An asparagine closes the chain of the target, a DUF4348 domain-containing protein, and lies beside a binding site of hydrophobic strands and mixed polar and aromatic loops. The binder was a 90-residue minibinder. All structures here were computed rather than measured, so every effect on binding is a prediction.

Target sequence: MKFLLIAMTFLLFGCVQKTSVQNNDEFRQEEFNDFFSKFTSDSLFQLERTKFPFVIKIWVVDDEMRMKKIAKDDWKFLSFDYKEEYGTRKLDAYTQRTKIFPDSAKIELRGVDCGIYVDFLFFNEAGRWFMTSESDYSN

Starting binder: DDDDDFLDEDGKEALKLAKKALKKFKKEYPDYDVDEKPLAASRLKDDDGNPYSRFIFEIDDPDGGLPQYIRIEQTKNGVKLKLYPLPRYQ

Folding the sequences together gives this model.
Amino acid sequence: MKFLLIAMTFLLFGCVQKTSVQNNDEFRQEEFNDFFSKFTSDSLFQLERTKFPFVIKIWVVDDEMRMKKIAKDDWKFLSFDYKEEYGTRKLDAYTQRTKIFPDSAKIELRGVDCGIYVDFLFFNEAGRWFMTSESDYSN
Amino acid sequence: DDDDDFLDEDGKEALKLAKKALKKFKKEYPDYDVDEKPLAASRLKDDDGNPYSRFIFEIDDPDGGLPQYIRIEQTKNGVKLKLYPLPRYQ
């Protein structure tokens, strides 16, 4: 056991110096679109990258809001996938846009000939993206 | 039930009409489970100053993740249903 530790120490010193530099560079900055692609396709990753309780704000009128909080145990996967075949499309057609800022991002749902106006908010914390809330201003 | 205890007579009638529209929605989209207890009830004015009522109902898509919401508005011209989509669970 002591001889194994000495041999590993020799190898680890060389690898640790190079790994330390590369690990810091590799893990500092997630690109949002790469993050979002995985976030919308991997349910365990979505759980890890959603802040709980997840906050839903629903604006009833311009100055009156209702809040709902979703616990992690109640979370169900969100695909962010617009399916044209959904039977409700004649009522709720919308476009989805991504807005990216240095430390935040939004997924914006905007109605096509309807009053849909929903934002999903994301924040970058130490190089990692997290979804934190939904704000619903629809009319 | 308990949600309409604070409504005046016009609000109670508007809620009845909204629930009737909600039943029509459930008939057309039977996979959705709708909580008939409204999340919110509001008395509003349109751009011309005419009063109307808006109710928000929470719905569950049996395959969906987050709750979705339906707004139902009762106006002098009738009842209008506005669906409020979330990205759907598949």

## Step 1: positions 39, 64 and 89

The binder's leucine 39 went to phenylalanine, glycine 64 to tyrosine and tyrosine 89 to threonine. Strand residue Leu39 had grazed target Ile58 and Arg66; in the loops, Gly64 had brushed target Lys76 and Tyr89 had rested on target Phe77. A predicted gain made this the running best. Phe39 settled against the same target pair, while Tyr64 and Thr89 met target Leu78. Fuller hydrophobic contact probably helped.

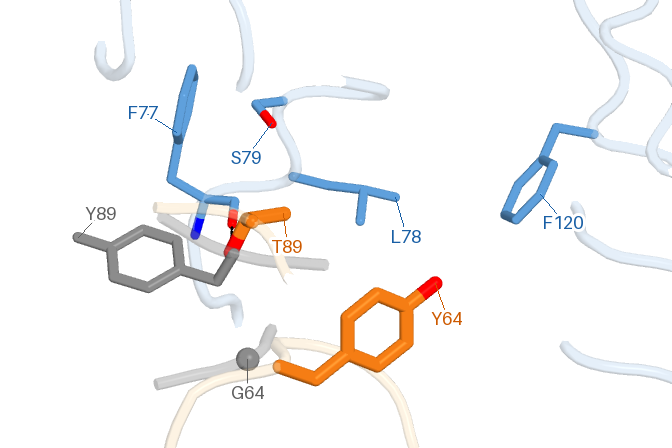
Tyrosine 89 to threonine and glycine 64 to tyrosine, with old side chains gray, new ones orange, and target Phe77 and Leu78 blue. Only one of the repeated predictions is pictured each time, with dashes for its possible hydrogen bonds; only those that persist from model to model count as bonds in the text.

## Step 2: positions 69 and 73

On the binder's third strand, tyrosine 69 changed to phenylalanine and glutamate 73 to histidine. Tyr69 had lain against target Ile58; Glu73 had no regular partner. The result was expected to be a stronger binder and was kept. Phe69 stayed on target Ile58, and His73 reached target Asn139. Removing an acid near the target's C-terminus may have helped.

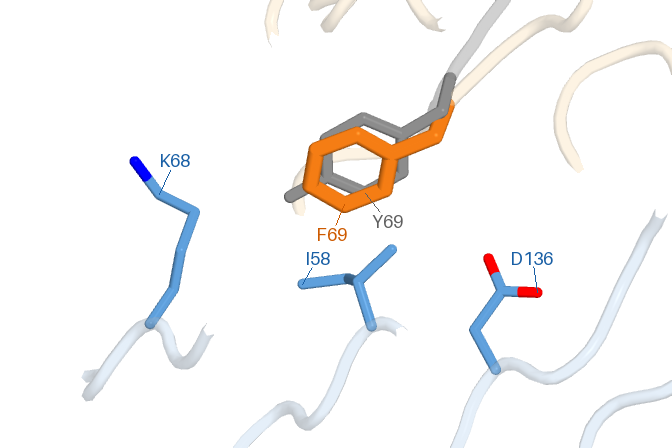
Tyrosine 69 to phenylalanine, beside target Ile58, Lys68 and Asp136.

## Step 3: positions 54 and 71

Two strand changes took arginine 54 to leucine and arginine 71 to alanine. Arg54 had hydrogen-bonded to the target's Val60 backbone and Asn139; Arg71 had paired with target Asp136 and bonded to the Ser138 backbone. The predicted loss was large, and both arginines stayed. The variant could not be placed reliably, suggesting that one or both anchored the binder.

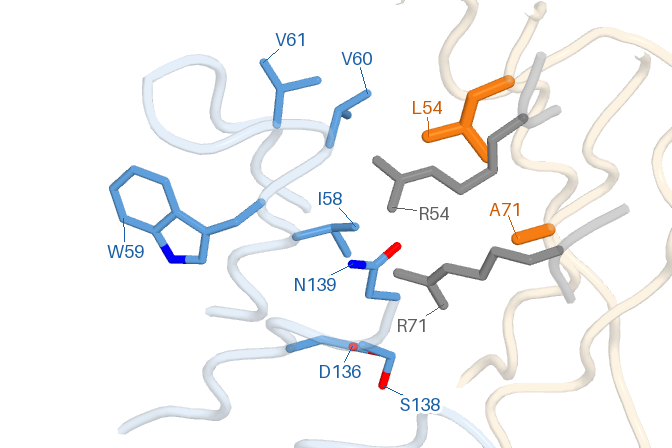
Arginine 54 to leucine and arginine 71 to alanine, with target Val60, Asp136 and Asn139.

## Step 4: positions 71 and 84

Changing arginine 71 to leucine replaced the partner of target Asp136, while tyrosine 84 to phenylalanine altered a loop residue without lasting contacts. This was expected to be a weaker binder and was dropped. Leu71 touched target Asn139 and Phe84 found target Leu91, apparently poor compensation for the salt bridge and backbone bond.

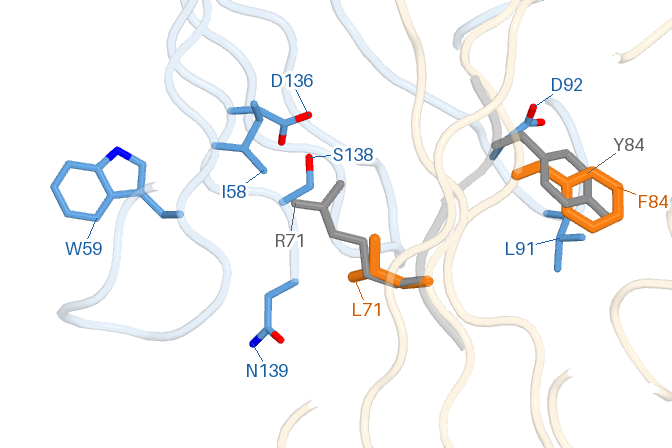
Tyrosine 84 to phenylalanine and arginine 71 to leucine, with target Leu91, Asp136 and Asn139.

## Step 5: positions 66 and 83

In the binder's loops, leucine 66 went to valine and leucine 83 to lysine. Leu66 had covered target Phe54, Ile56, Trp75 and Leu78; Leu83 had no stable contact. Predicted binding was essentially unchanged, so the running best stood. Val66 lost target Leu78 while Lys83 met target Asp92, effects that perhaps cancelled.

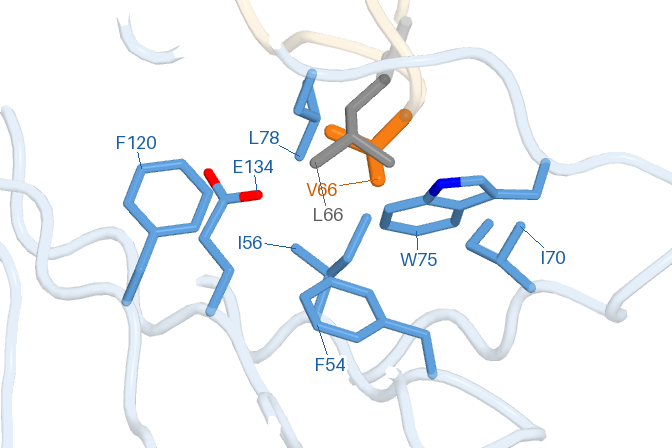
Leucine 66 to valine, among target Phe54, Ile56, Trp75 and Leu78.

## Step 6: positions 66 and 88

Next came leucine 66 to arginine, on that same hydrophobic patch, and arginine 88 to histidine, in a loop that had skimmed target Tyr86, Arg89 and Asp92. A large predicted gain carried both forward. Arg66 lay along target Leu78 and formed a salt bridge with Glu134. His88 nestled among target Phe80, Tyr82, Tyr86 and Leu109, hydrogen-bonding to Tyr94 and Gln96 and, through its backbone, to Ser79 and Phe80. A compact polar ring plausibly suited this aromatic pocket, though neither change was tested alone.

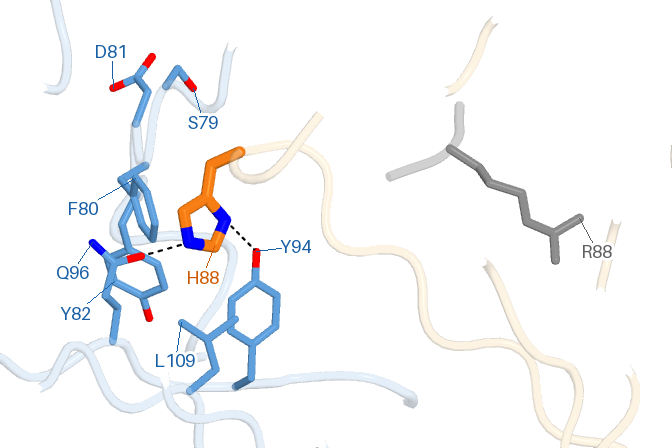
Arginine 88 to histidine, with the old binder overlaid on the new pose near target Phe80, Tyr94 and Gln96.

## Step 7: positions 82 and 84

Lysine 82 changed to phenylalanine and tyrosine 84 to methionine. Lys82, on the fourth strand, had grazed target Asn139; Tyr84 by now lay across target Cys114 to Ile116 and bonded to the Gly115 and Asn139 backbones. The pair brought a predicted loss and was discarded. Phe82 met target Cys114 and Met84 target Asp136, but methionine's lack of a hydroxyl probably mattered more.

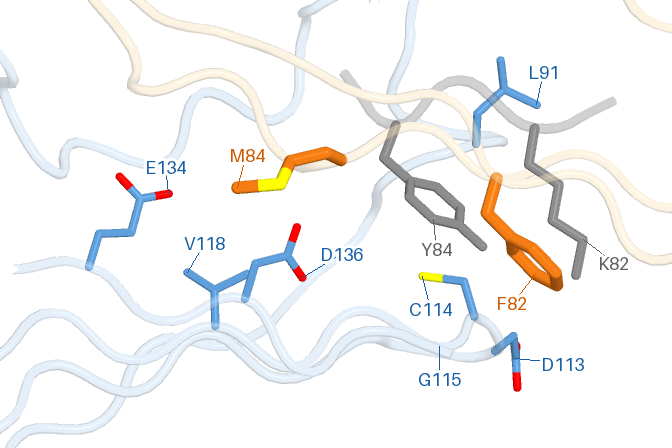
Tyrosine 84 to methionine and lysine 82 to phenylalanine, near target Cys114, Gly115 and Asp136.

## Step 8: positions 44 and 66

This step took leucine 44 to phenylalanine and arginine 66 to lysine. Leu44, on the first strand, had brushed target Val61; binder Arg66 had engaged target Leu78 and Glu134. Expected to be a much weaker binder, the variant was dropped. Phe44 pressed on target Val61 and Lys66 kept the salt bridge, so local contacts did not explain it. Hydrogen bonds lost elsewhere, to target Asn139 and Ser79, may have contributed.

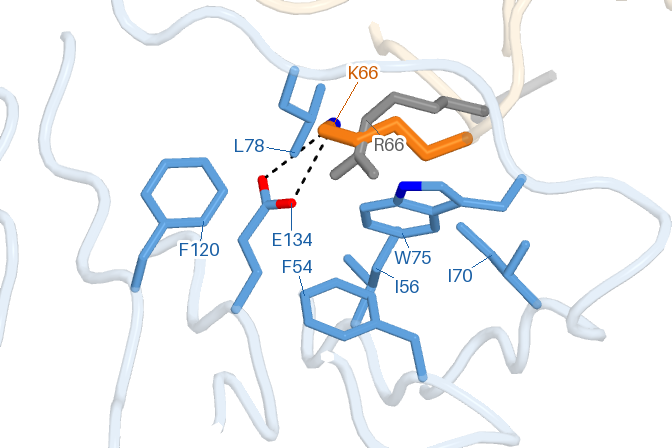
Arginine 66 to lysine, with target Ile56, Leu78, Phe120 and Glu134.

## Step 9: positions 71 and 82

Arginine 71 went to histidine and lysine 82 to leucine, replacing the partner of target Asp136 and a light contact with Asn139. A large predicted loss left the running best in place. Leu82 remained peripheral. His71 touched target Ser138 and Asn139 but, shorter and mostly neutral, made neither the salt bridge nor the backbone bond, a likely cause.

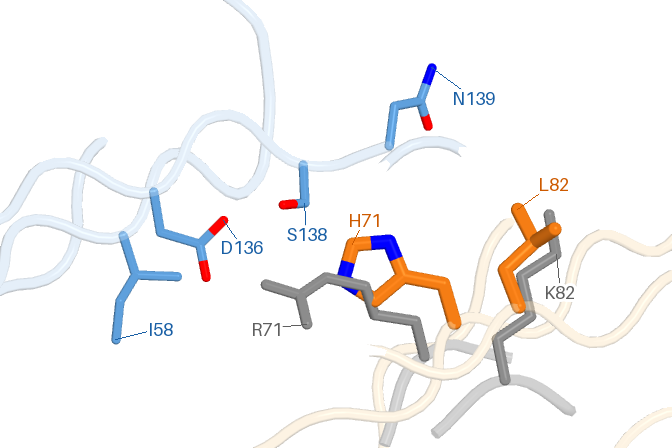
Arginine 71 to histidine and lysine 82 to leucine, near target Asp136, Ser138 and Asn139.

## Step 10: positions 42 and 60

The changes were serine 42 to alanine, on a strand skimming target Val60 and Val61, and aspartate 60 to threonine, at an unengaged loop position. They gave a predicted loss and were set aside. Neither acquired contacts, suggesting an indirect effect: binder Tyr52 and His73 both let go of target Asn139.

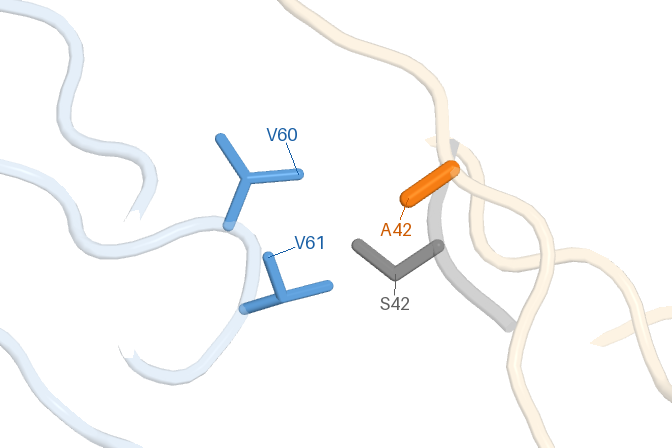
Serine 42 to alanine, beside target Val60 and Val61.

## Step 11: positions 82 and 87

Lysine 82 changed to serine and proline 87 to valine. The lysine had grazed target Asn139, and the loop proline had leaned on target Tyr86. The design was expected to be a much weaker binder and was not kept. Ser82 made only glancing contacts, Val87 moved onto target Leu78 and Phe80, and binder His88 lost target Phe80 and Gln96. Proline's rigidity may have positioned its neighbour.

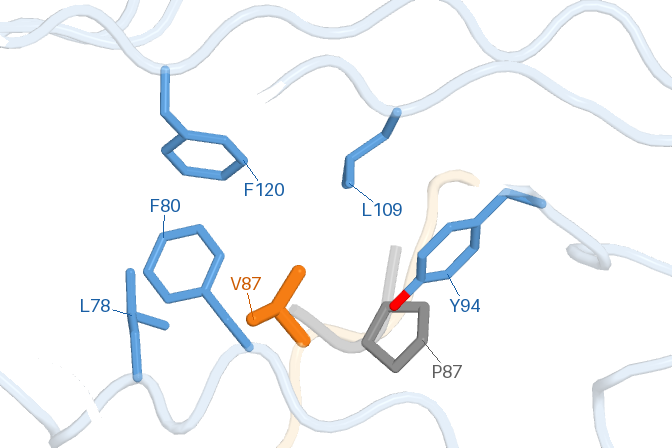
Proline 87 to valine, with the old binder overlaid on the new pose near target Leu78 and Phe80.

## Step 12: positions 39, 72 and 89

Phenylalanine 39 went to leucine, isoleucine 72 to alanine and threonine 89 to tyrosine. Phe39 had covered target Ile58, Arg66 and Lys68; strand residue Ile72 had no partner; Thr89 had brushed target Leu78 and Phe120. With little predicted difference, the running best remained. Leu39 retained target Ile58 and Arg66, and Tyr89 bonded to target Glu134, possibly offsetting a lost bond between binder His88 and target Gln96.

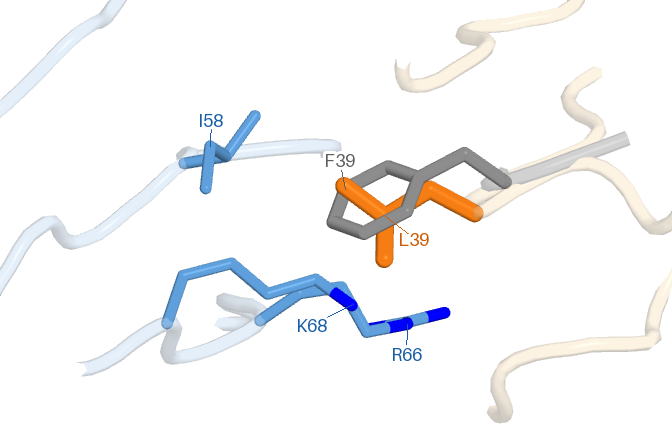
Phenylalanine 39 to leucine, with target Ile58, Arg66 and Lys68.

## Step 13: positions 44, 65 and 82

This step combined leucine 44 to tyrosine, glycine 65 to asparagine and lysine 82 to leucine. The old residues had lightly touched target Val61, Lys76 and Asn139, respectively. A large predicted loss ruled the set out. Tyr44 met target Val61 and loop residue Asn65 bonded to the target's Asp74 backbone, but binder Tyr52 and Arg54 lost their bonds to target Asn139, perhaps the greater cost.

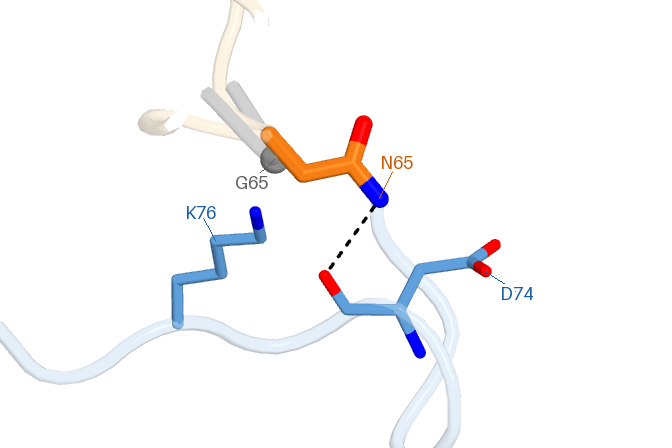
Glycine 65 to asparagine, beside target Asp74 and Lys76.

## Step 14: positions 39 and 67

Phenylalanine 39 changed to tyrosine, over target Ile58, and proline 67 to alanine, in a loop resting on target Ile56 and Lys68. The outcome was a large predicted loss, and neither was retained. Tyr39 kept most of the old packing, whereas Ala67 only grazed target Lys68 and binder Tyr84 loosened. Losing proline's packing and stiffness is a plausible explanation.

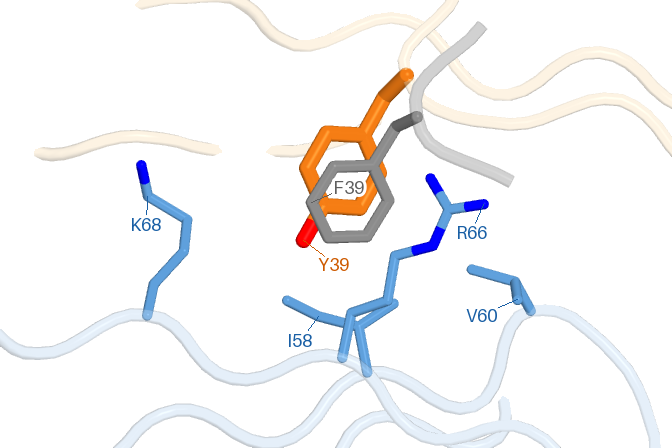
Phenylalanine 39 to tyrosine, with target Ile58, Arg66 and Lys68.

## Step 15: positions 22, 42 and 64

Leucine 22 went to isoleucine, serine 42 to alanine and tyrosine 64 to glycine. Helix residue Leu22 had no target partner, Ser42 had skimmed target Val60 and Val61, and Tyr64 had brushed target Lys76. This variant, expected to be a much weaker binder, was dropped. The replacements added no contacts, while binder Tyr52 and His88 lost hydrogen bonds, possibly through altered shape or flexibility.

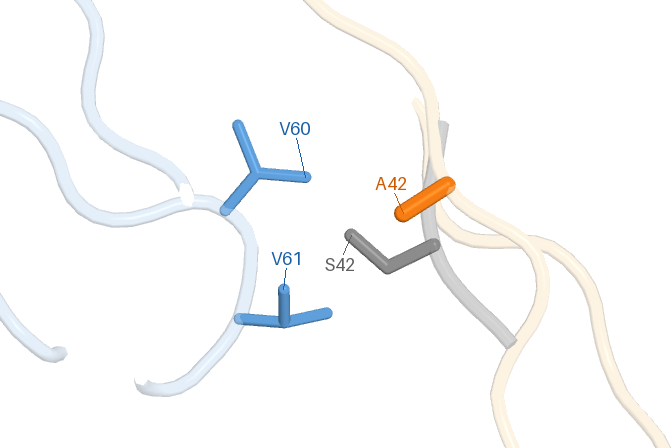
Serine 42 to alanine, near target Val60 and Val61.

## Step 16: positions 52 and 62

Tyrosine 52 changed to alanine and proline 62 to phenylalanine. Strand residue Tyr52 had hydrogen-bonded to target Asn139, and loop residue Pro62 had grazed target Lys76. The predicted loss was large, so the running best stood. Ala52 lost contact and Phe62 gained none; the missing bond, a disturbed loop or both could be responsible.

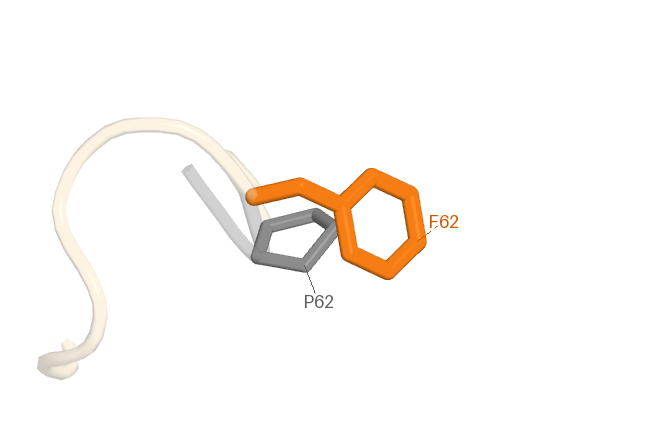
Proline 62 to phenylalanine, with no target residue near enough to draw.

## What the predictions favor

The overall best came from step 6 and included the changes of steps 1 and 2. It had a confidently modelled interface and was expected to be a much stronger binder than the start.

Final binder: DDDDDFLDEDGKEALKLAKKALKKFKKEYPDYDVDEKPFAASRLKDDDGNPYSRFIFEIDDPDYGRPQFIRIHQTKNGVKLKLYPLPHTQ

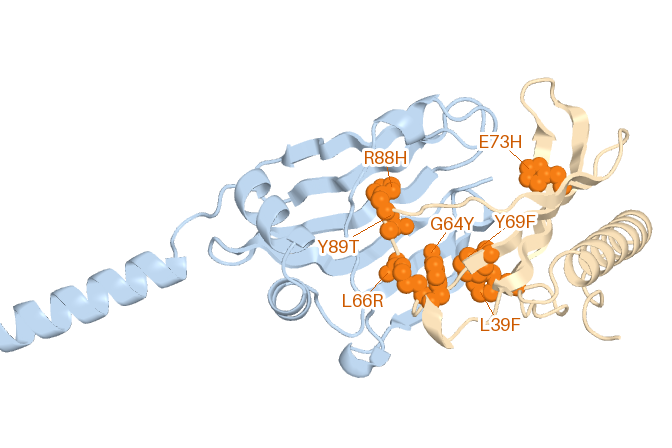
The final complex, with the target pale blue, the binder pale orange and changed side chains as orange spheres.

Because changes came in groups, individual preferences remain inferences. Around target Asp136 to Asn139, the predictions favor a polar network from binder Arg54, Arg71, Tyr52 and Tyr84. They favor binder His88 in the aromatic pocket, binder Arg66 reaching target Glu134, and hydrophobic side chains at binder positions 39 and 69 over target Ile58.

They argue against shorter, uncharged replacements for binder Arg71 and against removing binder Pro67 or Pro87. Even lightly engaged binder positions deserve caution: every set that altered Ser42, Leu44 or Lys82 gave a predicted loss, and extra packing generally failed to make up for lost hydrogen bonds.